The target is a WYL domain-containing protein from Eubacteriales.

Target sequence: MQSQGNIRVVEMLRYLYQHTDENHTATVTDITAYLKERGIQAVRQTVYADLNALITAGFDIVIVKSTQNQYFMGNRLFEYPELKMLADAVASSKIISAKKSEALVQKLGCLTSIHQAEQLKGLASLSSRVKPGNEKVYYIIDSIHSAIF

Starting binder sequence: QSAASSKEQLRLAILQIQFALGMSFYFEQAKAQGRPIDKEEIEELIQLLEAFIEALKQLEESSKNERMRERFRRLIQILRGFIEFLRRLLEAQ

Modelled complex:
């Protein structure tokens, strides 16, 4: 029971983190269906209790009040504009191969929702037409390492 | 070791859990795309999460505020579940 409850909460966090943002919300119905797809049975009352427990623990899960409440992951480690700036710099670099740039942008996209990650990938592709100087690469790499650690 | 220090450490732990969530999707996407998963990266993430658990245990033990102790306990439970998830991902290789 405790092991199953711990896995349930982790999967709920993964769902909210990956599939929700300010413009893409989830209901308890959506979360319950996701858990069922992952082989986890949970009644709606349990999912409500888990959401409240996560909010109490300090996760920034935003409630959009409605006839059926909607939830999304609010605050993240990196804000979208920060991720965009980093992705643009990687995509514009002359010293990073196209293959390596794509891999790095994909990693950056994992730090936000899939919706913002897709937007980020499109913007980075447009930015590849601008070629900044080499010193920007070192600044950006240092910024990534500082933000992660 | 003040209450302000404990509150800041709680906030940092939440943000680091969010980073771990992002990395778990990176690993899962690599697997879905048939790319090799770097087992050493997963093991390093597990070690990081174990260090967070240890820090949170010490904060829980030193906290006089029962509400803060309960928050630390819940985060510890979440981190243990996440480590279990990552270990299962390693075994699936």

Every structure and binding effect described here is predicted by computation rather than measured.

The first mutant carries G81V, at a glycine in binder helix 3 that only grazes target N6 and V10. As a result of G81V, predicted affinity is gained, and the mutant becomes the parent. The valine rests against target Q2, N6 and V10, probably filling space that glycine leaves empty.

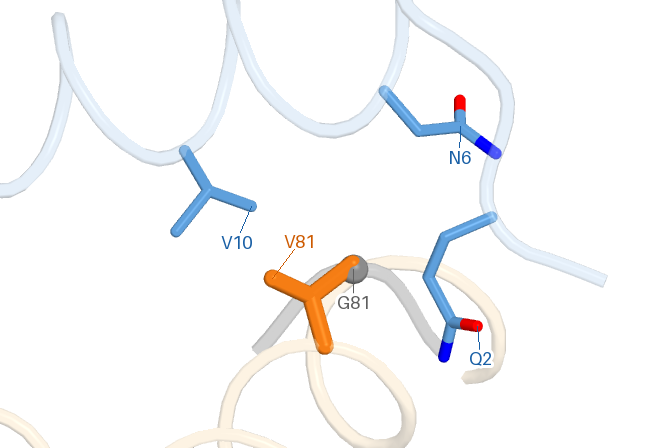
G81V beside target Q2, N6 and V10, with the old side chain gray, the new one orange and target residues blue. These views use one predicted model apiece and draw its polar contacts as dashes; the text follows the consensus of the predictions, so the two can differ.

In E54A/S62A/R74L/Q77G, the first two substitutions lie in helix 2, with no lasting target contact. Binder R74 hydrogen-bonds to target N6 and touches V9 and A57, while binder Q77 also meets N6. The set yields a binder predicted to be about equivalent to the parent, which is retained. L74 now touches target A53, and G77 hardly reaches N6. The lost contacts may be dispensable, or offset by new packing.

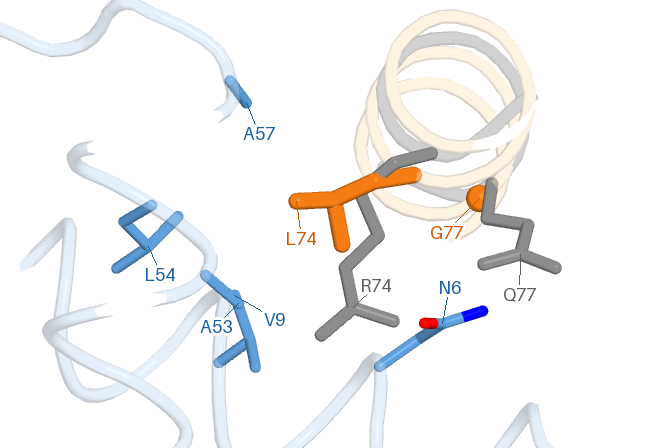
R74L and Q77G with target N6, V9, A53, L54 and A57.

L12F/F82Y alters a helix 1 leucine with no stable target contact and a helix 3 phenylalanine lying against target V10. The pair is a loss for predicted binding and is dropped. F12 still makes no lasting contact and Y82 still meets V10, so these contacts offer no clear explanation.

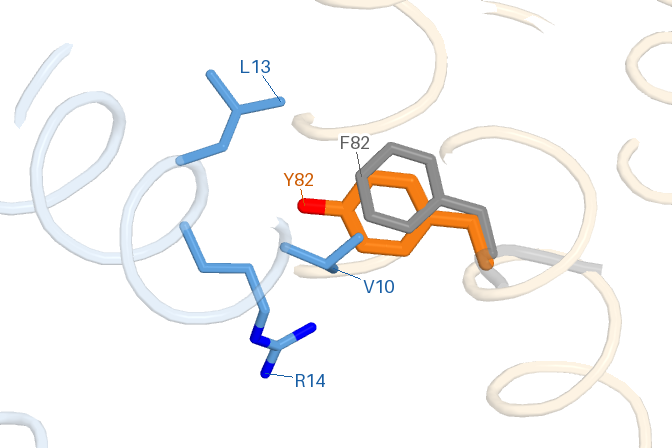
F82Y, from the double mutant, with target V10, L13 and R14.

F82Y alone adds just a hydroxyl to that ring beside target V10. It is worth a look because it impairs predicted binding without L12F, and it too is dropped. The V10 contact survives, although binder Q77 and V81 lose target N6 and Q2, respectively. The hydroxyl may be poorly accommodated against this nonpolar patch.

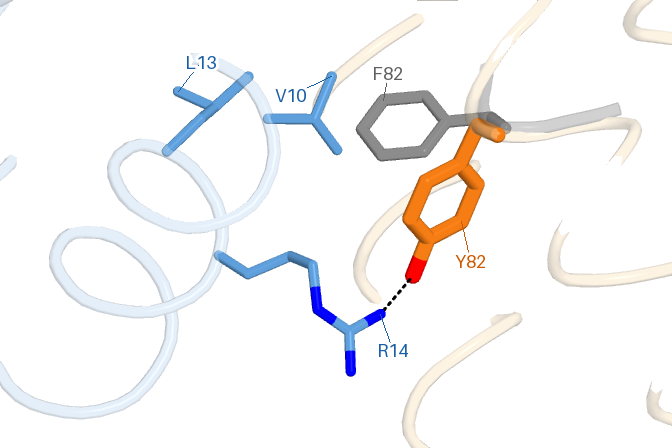
F82Y alone, with target V10, L13 and R14.

R35Q/V81L replaces a loop arginine that hydrogen-bonds to target Q106, along with the valine on target Q2, N6 and V10. When the pair is modeled, the complex is severely destabilized, and the parent stands. No reliable binding arrangement emerges. Leucine may be too long for a site that suits valine, but the lost arginine could also be responsible.

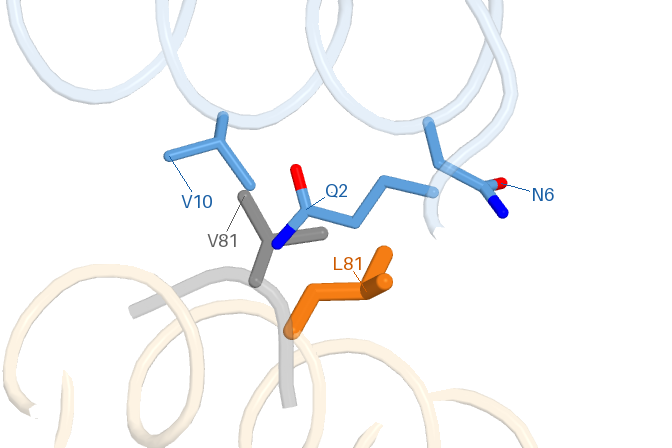
V81L with target Q2, N6 and V10.

L21M/L48F changes a helix 1 leucine nestled against target L13, R14 and Y17, and a helix 2 leucine without a persistent target contact. With these substitutions, predicted binding improves, and both are carried forward. M21 keeps the same partners, F48 has none yet, and binder L15, F19 and Y26 pick up target R76, L111 and Q106, respectively. Flexible methionine may fit better, or phenylalanine may adjust the binder's own packing; their effects are not separated.

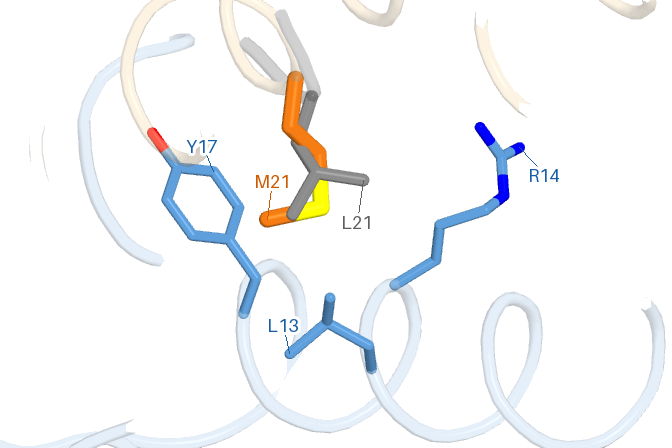
L21M with target L13, R14 and Y17.

F25Y/I78K affects binder F25, which lies on target R14, Y17 and Q18, and binder I78, which contacts target V10 and F59. As a result, much predicted affinity is lost, and neither substitution is kept. The binder shifts position: Y25 retains only target Q18, while K78 moves to target L77, F78 and E82, forming a salt bridge with the last. A charge plausibly disfavors the original hydrophobic site, and the new salt bridge does not rescue the mutant.

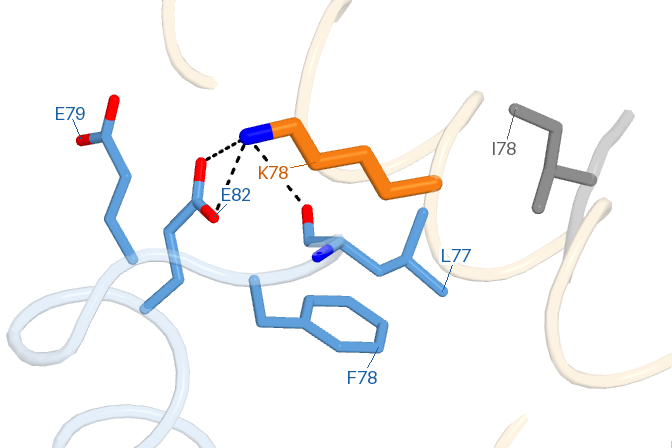
I78K with target L77, F78, E79 and E82, the old binder overlaid on the new pose.

F25I/F85Y revisits the ring on target R14, Y17 and Q18, and changes another in helix 3 that touches target V10 and R14. This pair yields a binder predicted to be tighter, which becomes the parent. I25 keeps target Y17 and Q18, while Y85 stays on R14 and hydrogen-bonds to target E11. Here a tyrosine hydroxyl finds a partner, which may explain the gain, although isoleucine could contribute too.

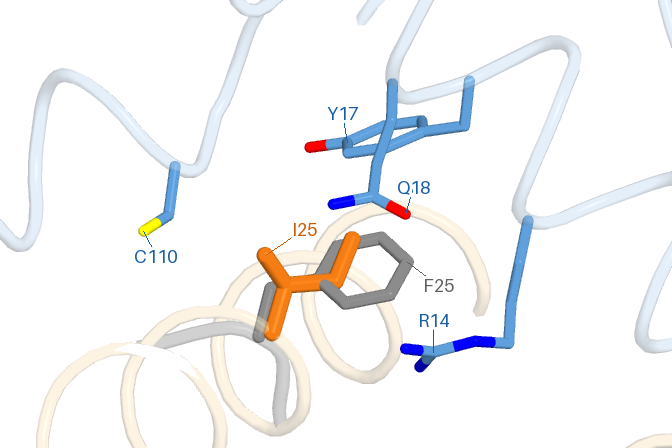
F25I with target R14, Y17, Q18 and C110.

M21D/M23Q/Y26W/E84S falls mostly in helix 1. Binder M21 contacts target L13, R14 and Y17, and binder Y26 contacts target Q106, K107 and C110. M23 brushes target K107 and L111, as E84 does target Q2. The combination is a large loss for predicted binding and is discarded. The model finds no dependable pose. Burying aspartate where leucine and methionine both fit is a likely cost, though the other substitutions may add to it.

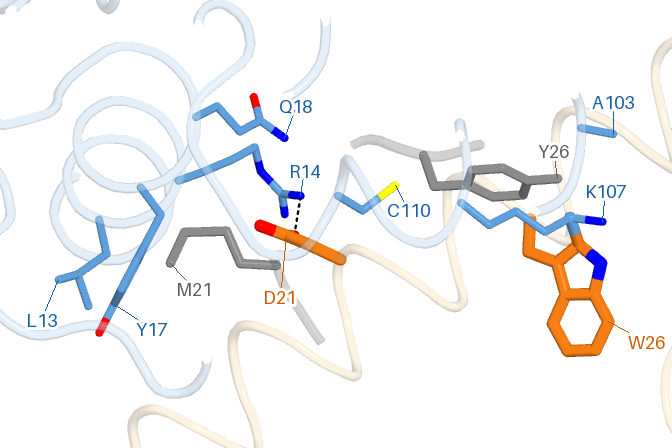
M21D and Y26W with target L13, R14, Y17, Q18, A103, K107 and C110.

E28L/L75V replaces a helix 1 glutamate salt-bridged to target R14 and a helix 3 leucine resting on target F59. The pair merits attention because it sharply impairs predicted binding, leaving the parent in place. L28 scarcely touches R14, and V75 has no lasting target contact. The mutant probably pays for losing charge pairing, hydrophobic reach, or both.

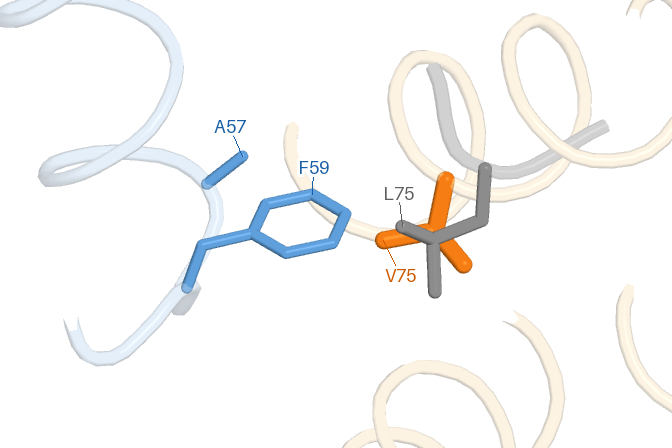
L75V with target A57 and F59.

In L10A/Q16K/F19Y/R80E, the main contact at stake is that of binder F19 with target L77 and L111. Binder L10 and R80 only skim target A57 and Q2, respectively, and Q16 has no regular partner. When this set is modeled, the complex is stabilized, and all four substitutions enter the parent. Y19 keeps L77, K16 grazes target I148, A10 loses its contact and E80 remains marginal. Binder Q18 gains packing on target R76 and a hydrogen bond to the L77 backbone, while binder R71 bonds to the target A57 backbone. Better seating may underlie the gain, but no single substitution can be credited.

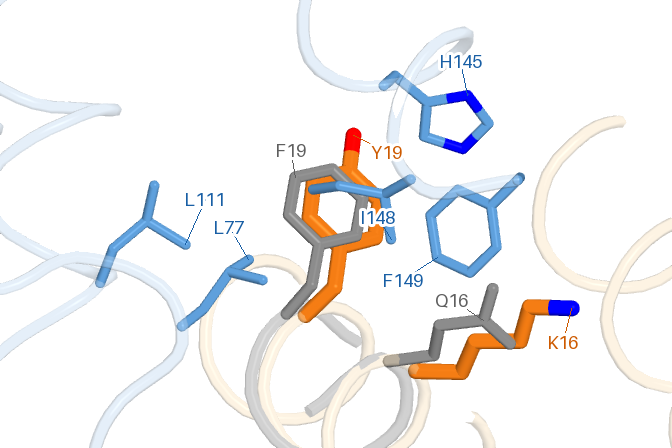
F19Y and Q16K with target L77, L111, H145, I148 and F149.

I14A/R88A trims a helix 1 isoleucine lying on target G58 and F59, and a helix 3 arginine with no consistent target contact. With this pair, predicted binding weakens, so the parent is kept. A14 touches the same residues, but the newly gained backbone hydrogen bonds of binder Q18 and R71 disappear. Alanine may be too small to seat the helix well, although R88A cannot be excluded as a cause.

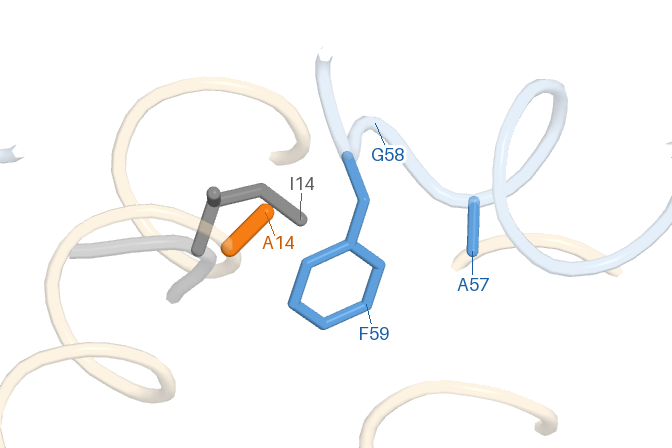
I14A with target A57, G58 and F59.

R71G removes a helix 3 side chain that lies against target A57 and hydrogen-bonds to its backbone. As a result, predicted affinity is lost, and arginine stays. Glycine barely reaches A57, so the cost probably reflects the missing bond and packing, perhaps together with a less stable helix.

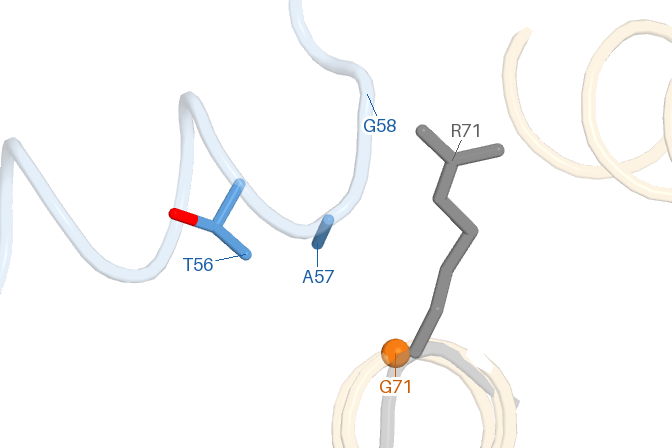
R71G with target T56, A57 and G58.

I17D/F82L changes a helix 1 isoleucine on target F59 and the phenylalanine that now contacts target V10 and R14. It yields a binder predicted to be far looser, which is set aside. No credible pose is obtained. Aspartate is a poor chemical match for the F59 ring, and leucine may underfill the space at binder position 82, but neither is tested alone.

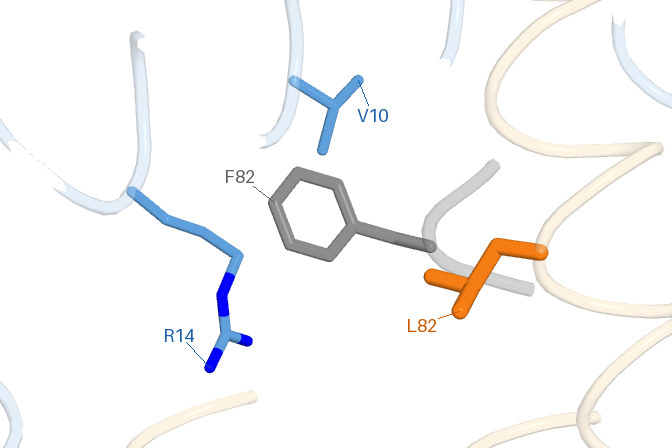
F82L with target V10 and R14, the variant overlaid on the earlier design's pose.

M21Y/Y26H/F48I/Q77L spans all three helices. Binder M21 touches target L13, R14 and Y17, and binder Y26 touches target Q106, K107 and C110. F48 by now meets target F149, and Q77 meets target N6. The set is a heavy loss for predicted binding and is not kept. Y21 loses L13, H26 retains only K107, I48 still meets F149 and L77 hardly touches N6. A rigid ring at binder position 21 and a smaller one at 26 may both fit less closely.

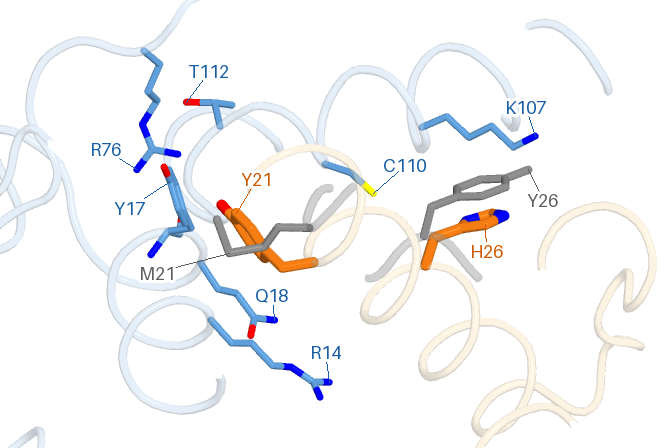
M21Y and Y26H with target R14, Y17, Q18, R76, K107, C110 and T112.

The best design overall therefore carries L10A/Q16K/F19Y/L21M/F25I/L48F/R80E/G81V/F85Y. It is predicted to bind far better than the starting binder, with a confidently modeled interface.

Final binder sequence: QSAASSKEQARLAILKIQYAMGMSIYFEQAKAQGRPIDKEEIEELIQFLEAFIEALKQLEESSKNERMRERFRRLIQILEVFIEYLRRLLEAQ

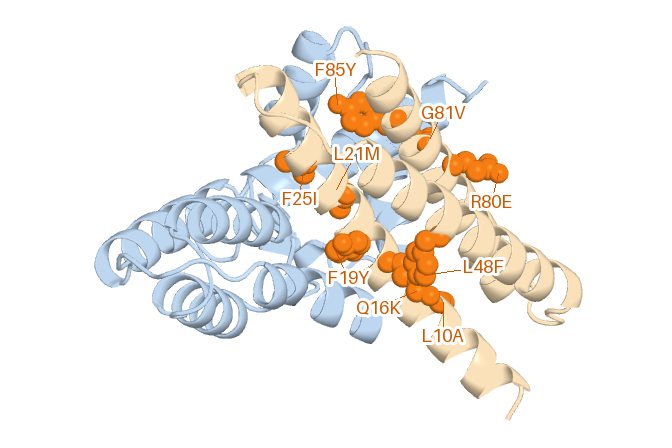
The final complex, with the target pale blue, the binder pale orange and side chains that differ from the start as orange spheres.

For this target, the predictions favor hydrophobic packing from binder helices 1 and 3. Binder I14, I17, L75 and I78 gather around target F59, while valine at 81 and phenylalanine at 82 cover target V10. Binder M21 and I25 meet target Y17, and tyrosines at 19 and 26 lie on target L77 and on Q106, K107 and C110, respectively. The favored polar groups have definite partners: binder Q18 bonds to the target backbone at N75 and L77, binder R71 to that at A57, binder S24 and E28 to target R14, and binder E41 to target K107.

The clearest things to avoid are a hydroxyl at binder position 82 and glycine at 71. Mutants with several substitutions also argue, less directly, against charges at 17, 21 and 78, shorter side chains at 14 and 75, larger ones at 21 and 81, replacing Y26, and losing the acid at 28.